Replication Factor A Protein 3: A Minibinder, One Substitution at a Time

The target is replication factor A protein 3 from Gymnopilus dilepis, with this sequence: MSQVQSLEKSTRVNASMLPLFKGKMVRLTGKVVQVDKENGVFIVEASDGGQVAVLDNKNVTVKDPIVEVIGKVIEDNCISMATCVNMGCDLDLKLVNDVVNLIHDPRFFGKIF
The starting binder, a 79-residue minibinder, has this sequence: MFFDDDDDDIEILALLKEAELLFDAYYKRYGESDQVKENKKALRRLVKGFSNPSNRRILIYFSKKMLKKMIKYLKKELQ

Co-folded model of the target and the binder:
């Protein structure tokens, strides 16, 4: 009966936060810096500058230089992608990082939710 | 009556400006932890940066609902 799966609880993070979210669904925005279609992997430079490997077992075509990757953290620097949202070419990743850091402020994170 | 993206952009900018002011007041009243200082700076950068239309996509990450909750929290702490 309840086969609605989870677009639900995915937290926005940057690369430095990934170790804290192993096994959890996250949303990570960054600039695509390398694509390896043969191995189904692409590398994203996250909003804090850290590089993150994204496993793409469906070989989704990445169209924009900037994307939001939604997926499960499987290693300290690796996300198994569920989906990918194109974010254009002009998004200011420093501002994205400011939002991510603000979300994770202990006064707000876990208390406002 | 206004609708859709244009109304959301105007409202989000107003909420960001309100949050910046409230967080500045919070900082002055409750102290200067490095995190509080950085949050104040981040909100200031967000207000300044939001005037650029290409930064509208940040709204996906920083929902109107979340901004309203943050503002409500800050107002409560400043009472």
């Amino acid at each position: 009966m309840s086969q609605v799966q989870s677009l639900e609880k995915s937290t926005r993070v940057n690369a430095s936060m990934l170790p804290l979210f192993k096994g959890k669904m996250v949303r990570l925005t960054g600039k695509v810096v390398q694509v390896d279609k043969e191995n189904g992997v692409f590398i994203v430079e996250a909003s804090d500058g850290g590089q993150v490997a994204v496993l793409d077992n469906k070989n989704v075509t990445v169209k924009d230089p900037i994307v939001e990757v939604i997926g499960k953290v499987i290693e300290d620097n690796c996300i198994s992608m569920a989906t990918c949202v194109n974010m254009g070419c002009d998004l200011d990743l420093k501002l994205v990082n400011d939002v991510v850091n603000l979300i994770h402020d202990p006064r707000f994170f876990g208390k406002i939710f | 009556m206004f609708f859709d993206d244009d109304d959301d952009d105007i409202e989000i900018l107003a909420l960001l400006k309100e949050a910046e002011l409230l967080f500045d007041a919070y900082y002055k009243r409750y102290g200067e932890s490095d995190q509080v200082k950085e949050n104040k700076k981040a909100l200031r950068r967000l207000v300044k940066g939001f005037s650029n239309p290409s930064n509208r996509r940040i709204l996906i990450y920083f929902s109107k609902k979340m901004l309203k909750k943050m503002i409500k929290y800050l107002k409560k702490e400043l009472q």
Every structure and every outcome here is computed: the effects come from a structure prediction model's view of the interface, and no experiment has confirmed them.

1. Q: The template is the best design so far, at this point the starting binder. True or false: N39D, in helix 2, makes it a weaker binder of the target.
A: True, it is predicted to become weaker, so the template keeps N39. In the template, binder N39 lies against target L102 and D105 and hydrogen-bonds to D105. D39 instead sits near D105 with the same negative charge, though it forms a salt bridge with target R107. A likely reason is that repulsion from D105 offsets the new salt bridge.

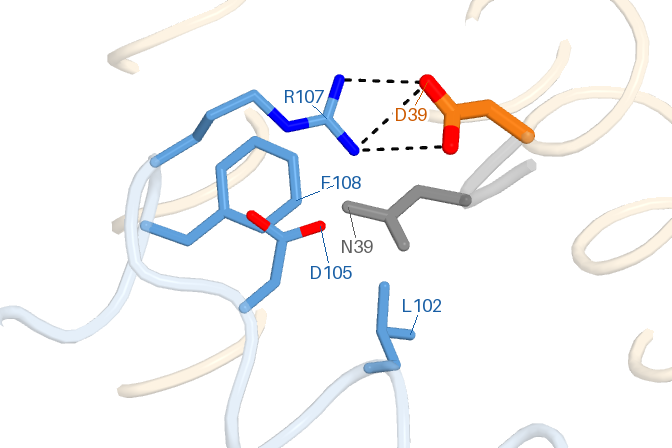
Close-up of N39D with target residues L102, D105, R107 and F108; the old side chain is gray, the new one orange and the target's residues blue. Dashes in these pictures mark polar contacts in a single prediction; the text counts only contacts that most of the models share.

2. Q: I'm sorry to bother you, but could you say whether M66Q, in helix 4, is a favourable change for binding the target?
A: Yes, it is predicted to be favourable, and Q66 enters the template. M66 has no lasting contact with the target, whereas Q66 rests against target I112 and F113. Nearby, binder M70 also reaches F113, while binder Y26 loses its packing on R107. The gain probably reflects the added contact with these two hydrophobic residues near the target's C-terminus.

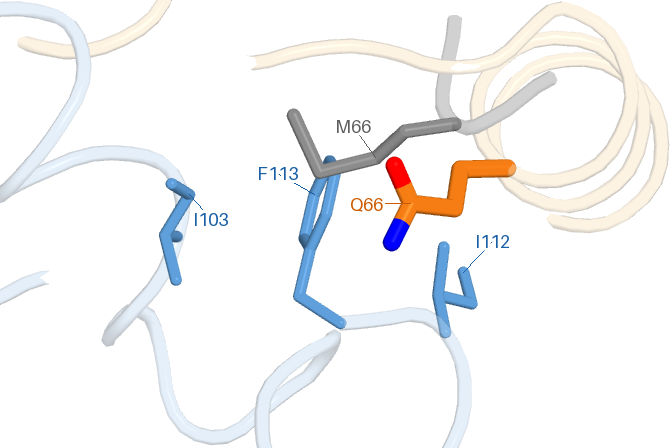
Close-up of M66Q with target residues I103, I112 and F113.

3. Q: Does the pair N39D and Y61F, in helices 2 and 3, disrupt the binder's association with the target?
A: No, association is predicted to be promoted, and both substitutions join the template. D39 touches target L102 and D105 but gives up the hydrogen bond to D105 and again faces its like charge. F61 keeps the tyrosine's packing on target R12, V96 and V99 and loses only its hydrogen bond to T29. Binder Y26 gains a hydrogen bond to R107. N39D was unfavourable alone in an earlier template, so Y61F may be what helps, but it has not been tested by itself.

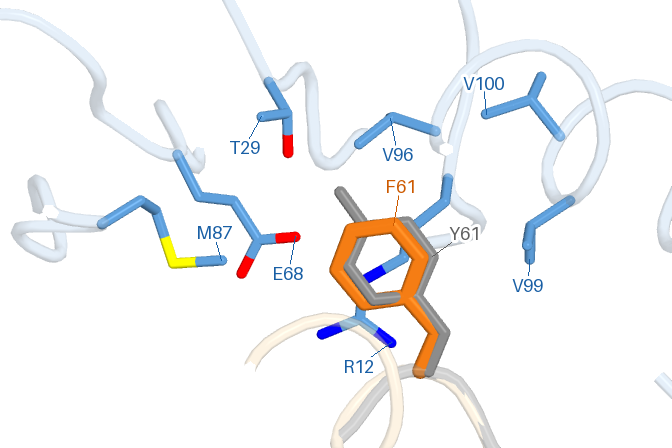
Close-up of Y61F with target residues R12, T29, E68, M87, V96, V99 and V100.

4. Q: Does the F61Y and F62M variant, changed at the end of helix 3 and in the loop after it, bind the target less well than the template?
A: Yes, less well, according to the prediction, so both phenylalanines stay. Y61 recovers the hydrogen bond to target T29 and keeps its packing, and M62 still touches V99, L102 and F113, as F62 does. Binder M70, however, swaps I112 and F113 for L102. The loss of those two contacts may matter, but the pair cannot show which substitution is responsible.

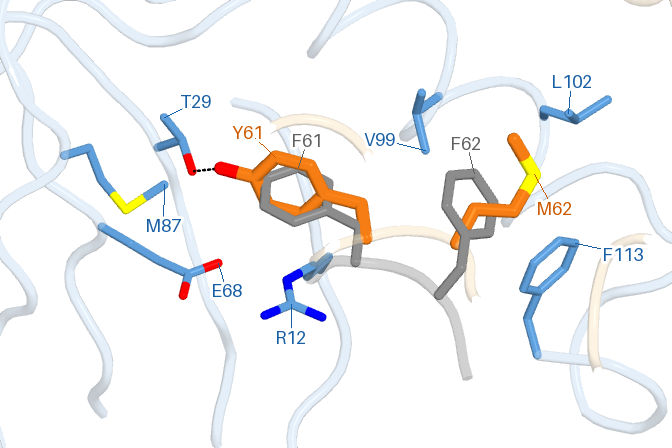
Close-up of F61Y and F62M with target residues R12, T29, E68, M87, V99, L102 and F113.

5. Q: Could you kindly advise me whether R45K, in helix 2, weakens or strengthens the grip of this binder on the target?
A: It is predicted to weaken it, and R45 remains in the template. Both arginine and lysine carry a positive charge, and both form a salt bridge with target D98. The only recorded loss is elsewhere, where binder I60 no longer packs on M87. The contacts at position 45 do not explain the result.

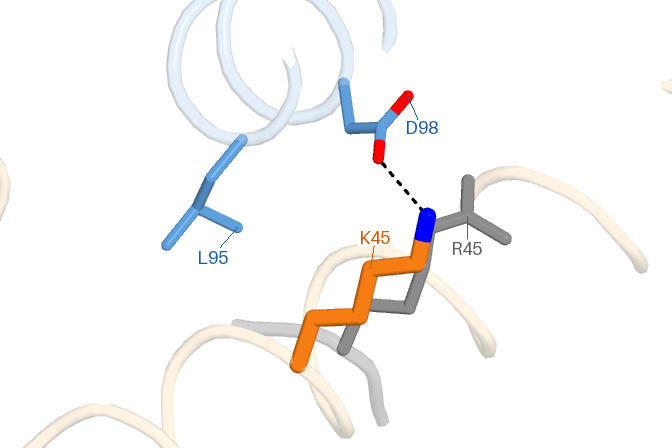
Close-up of R45K with target residues L95 and D98.

6. Q: True or false: S33M, in the loop before helix 2, together with R57N, in helix 3, makes the binder a weaker binder of the target.
A: True, the variant is predicted to be weaker, and the template is unchanged. Residue 33 only grazes target R107 either way. R57 packs on target M87 and hydrogen-bonds to the backbone of N86; N57 keeps just one hydrogen bond, to the backbone of M87. The shorter asparagine probably covers less of the target, though S33M was changed at the same time.

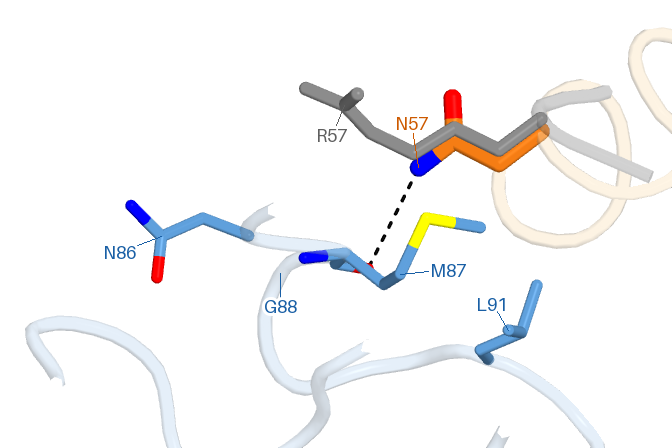
Close-up of R57N with target residues N86, M87, G88 and L91.

7. Q: I'm sorry to trouble you again, but is the pair Q35Y, in helix 2, and F61L, in helix 3, a favourable change for binding the target?
A: No, it is predicted to be strongly unfavourable, and the template keeps Q35 and F61. Y35 holds the contact with target D105 and adds P106. L61 touches the same three residues as F61: R12, V96 and V99. Binder S54 loses its contact with D90. Leucine lacks phenylalanine's aromatic ring, which may count here, but the listed contacts do not account for so large a drop.

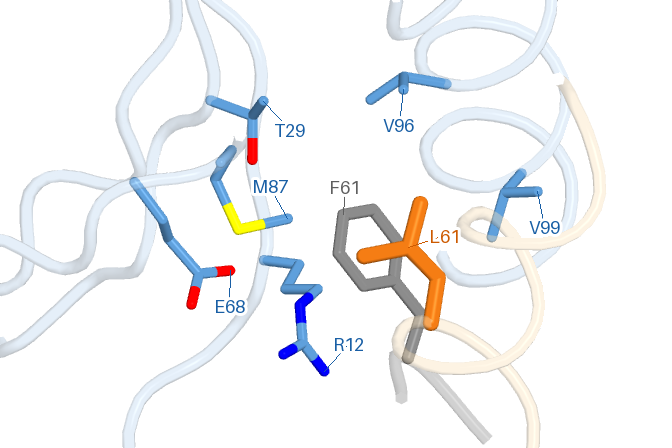
Close-up of F61L with target residues R12, T29, E68, M87, V96 and V99.

8. Q: Does the pair E38R, in helix 2, and R57Y, in helix 3, disrupt the binder's association with the target?
A: No, the model expects association to be promoted, and R38 and Y57 enter the template. Neither E38 nor R38 has a lasting target contact here. R57 packs on target M87 and hydrogen-bonds to the backbone of N86; Y57 gives up that bond and spreads over M87, G88 and L91. The broad aromatic side chain plausibly suits this surface, although a contribution from E38R cannot be excluded.

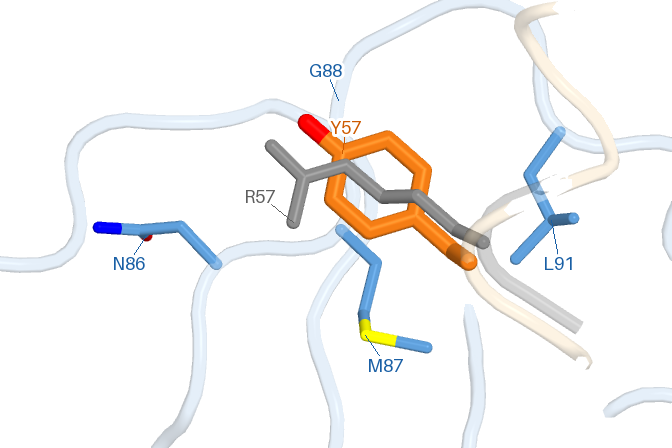
Close-up of R57Y with target residues N86, M87, G88 and L91.

9. Q: Does the Q66D and Y73N variant, with both changes in helix 4, bind the target less well than the template?
A: Yes, much less well in the prediction, so Q66 and Y73 stay. D66 keeps target F113 but loses I112. Y73 packs on R107 and F108, while N73 merely brushes I112. Small polar side chains probably make poor substitutes against this largely hydrophobic patch, though the two effects cannot be separated.

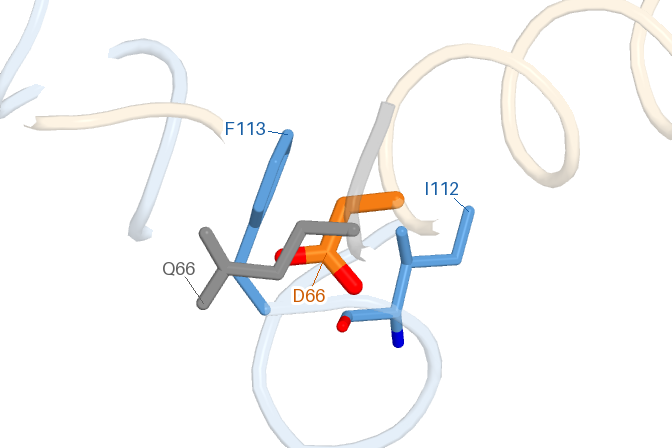
Close-up of Q66D with target residues I112 and F113.

10. Q: Could you kindly advise me whether L46F, in helix 2, with N55Q, in helix 3, weakens or strengthens the binder's grip on the target?
A: It is predicted to weaken it greatly, and the template keeps L46 and N55. L46 packs on target L95 and V99; F46 hardly meets L95. N55 packs on L95 and hydrogen-bonds to the backbone of D92, whereas Q55 bonds to the backbones of D90 and D92 and shifts its packing to L91 and D92. The bulkier phenylalanine may fit poorly beside L95, but the share of each substitution is unknown.

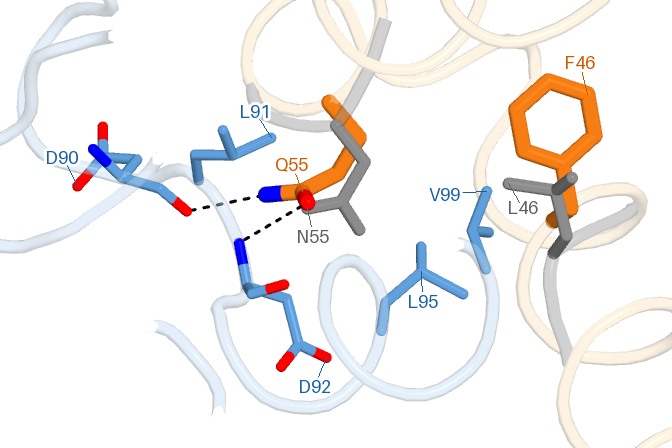
Close-up of N55Q and L46F with target residues D90, L91, D92, L95 and V99.

11. Q: True or false: Q35N, in helix 2, with S54K, at the start of helix 3, makes the binder a weaker binder of the target.
A: True, it is predicted to be weaker, and the template does not change. Q35 packs on target D105; the shorter N35 only skims D105, P106 and R107. S54 touches D90, but K54 finds no lasting contact despite its opposite charge. Binder R38 gains contact with N101, while N55 loses its hydrogen bond to D92. The lost contacts probably outweigh the gains.

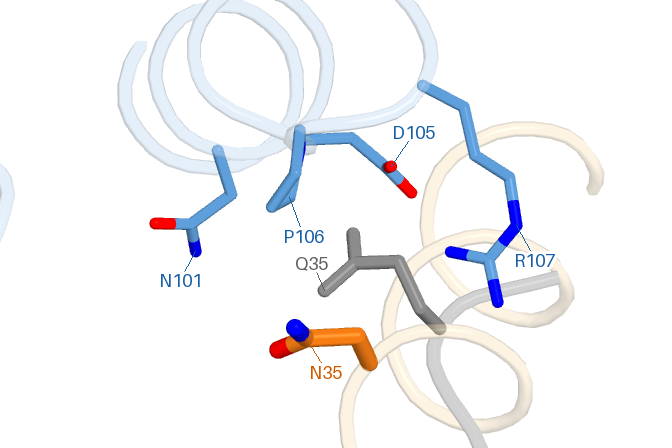
Close-up of Q35N with target residues N101, D105, P106 and R107.

12. Q: Might I ask whether S33D, in the loop before helix 2, and N55K, in helix 3, together are a favourable change for binding the target?
A: No, they are predicted to be very unfavourable, so S33 and N55 are kept. D33 forms a salt bridge with target R107, and K55 forms one with D92 while still packing on L95. K55 does lose N55's hydrogen bond to the D92 backbone, and binder Y57 lets go of M87. Added charge pairs evidently do not guarantee a better prediction; the contacts only partly explain the size of the fall.

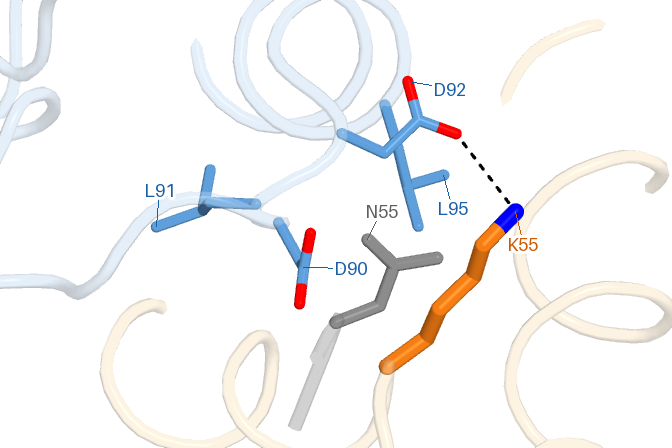
Close-up of N55K with target residues D90, L91, D92 and L95.

13. Q: Does the pair S33E, in the loop before helix 2, and I58W, in helix 3, disrupt the binder's association with the target?
A: Yes, association is predicted to be disrupted, and the template keeps S33 and I58. E33 gains a salt bridge with target R107. I58 packs on L91, L95, V96 and V99, but W58 leaves all four for M87 and G88. Tryptophan is probably too large for isoleucine's place, though S33E may also contribute.

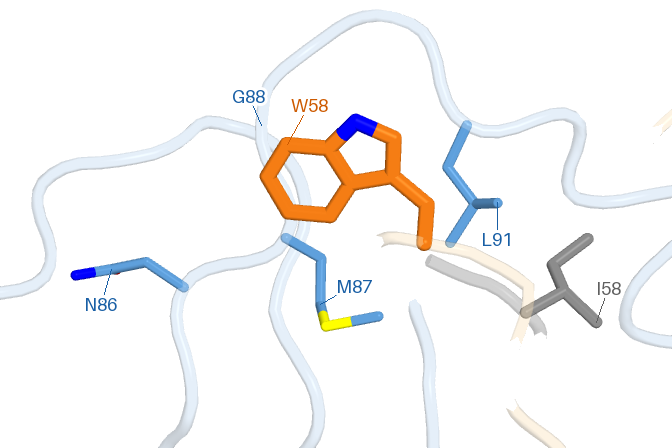
Close-up of I58W, with the old binder laid onto the new pose, and target residues N86, M87, G88 and L91.

14. Q: Does the R45K variant, now tried in a template carrying R38 and Y57, bind the target less well than that template?
A: No, just about as well, by prediction; with no gain, R45 stays. Lysine again keeps the salt bridge with target D98, and no other contact changes. The preserved positive charge fits this neutral result, but does not explain why the same substitution looked worse earlier.

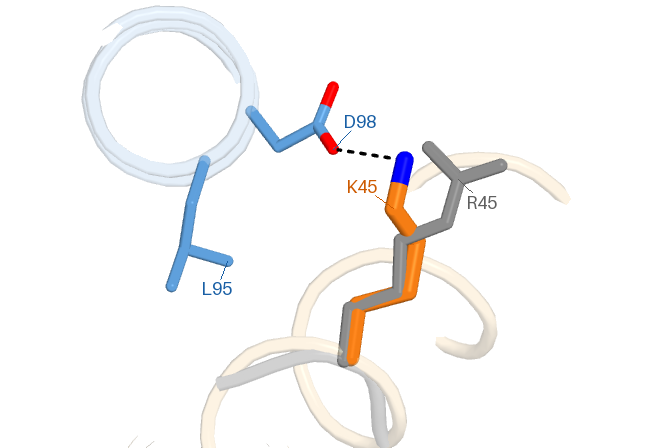
Close-up of R45K in this template with target residues L95 and D98.

15. Q: Could you kindly advise me whether Q35T, in helix 2, with M70F, in helix 4, weakens or strengthens the grip of this binder on the target?
A: It is predicted to strengthen it, and T35 and F70 join the template. T35 still packs on target D105. F70 touches the same residues as M70: F108, I112 and F113. Binder R38 gains packing on N101 and a hydrogen bond to its backbone, and Y73 reaches I112. An aromatic ring plausibly suits the neighbourhood of F108 and F113, but the pair does not isolate its effect.

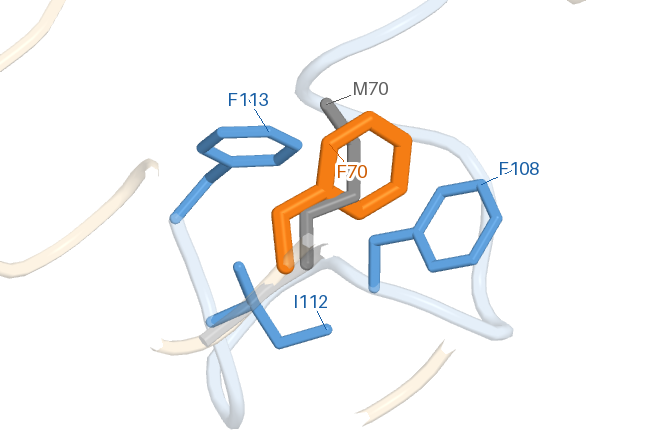
Close-up of M70F with target residues F108, I112 and F113.

16. Q: True or false: R45K, placed in the template with T35 and F70, makes the binder a weaker binder of the target.
A: False; its predicted binding barely shifts, and the template keeps R45. The salt bridge with target D98 survives once more, and binder T35 gains a hydrogen bond to R107. That extra bond brings no visible benefit, and the contacts do not say why.

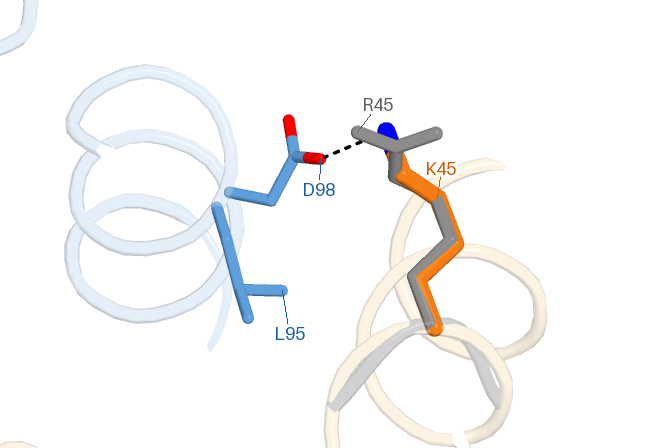
Close-up of R45K in this later template with target residues L95 and D98.

The best design overall is therefore the template from variant 15, predicted to bind far better than the starting binder. It carries Q35T, E38R, N39D, R57Y, Y61F, M66Q and M70F: MFFDDDDDDIEILALLKEAELLFDAYYKRYGESDTVKRDKKALRRLVKGFSNPSNRYILIFFSKKQLKKFIKYLKKELQ

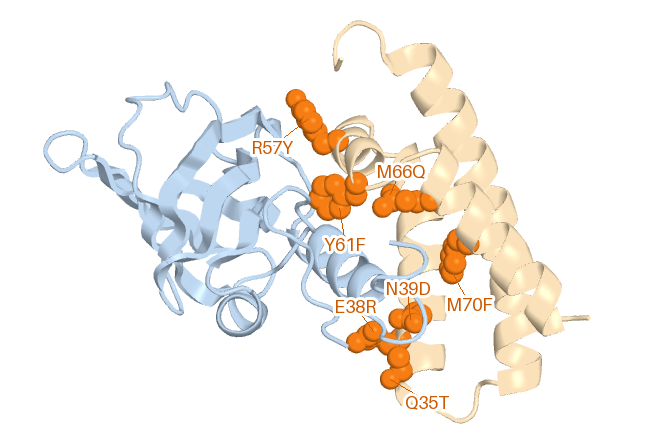
The whole final complex, with the target pale blue, the binder pale orange and the side chains that differ from the start shown as orange spheres.

What does this target want from a binder? The predictions favor a hydrophobic centre: leucine at 46 and isoleucine at 58 against target L91, L95, V96 and V99, with phenylalanine at 61 beside R12 and V96. Bulkier replacements at 46 and 58, and tyrosine or leucine at 61, appear only in losing pairs. Around target M87, G88 and L91, tyrosine at 57 looks better than arginine or asparagine. Near F108, I112 and F113, the predictions favor aromatics at 70 and 73 and glutamine at 66; only the last was isolated.

At the polar edge, asparagine at 55 suits D92 and L95, and a positive charge at 45 suits D98, with arginine never beaten by lysine. Threonine at 35 is acceptable beside D105. Aspartate at 39 deserves caution: it lost alone and won only alongside Y61F. Avoid trading hydrophobic contact for small polar groups, and avoid counting on new salt bridges alone, since those at 33 and 55 came with worse predictions. Most of these lessons rest on paired substitutions, so they remain tentative.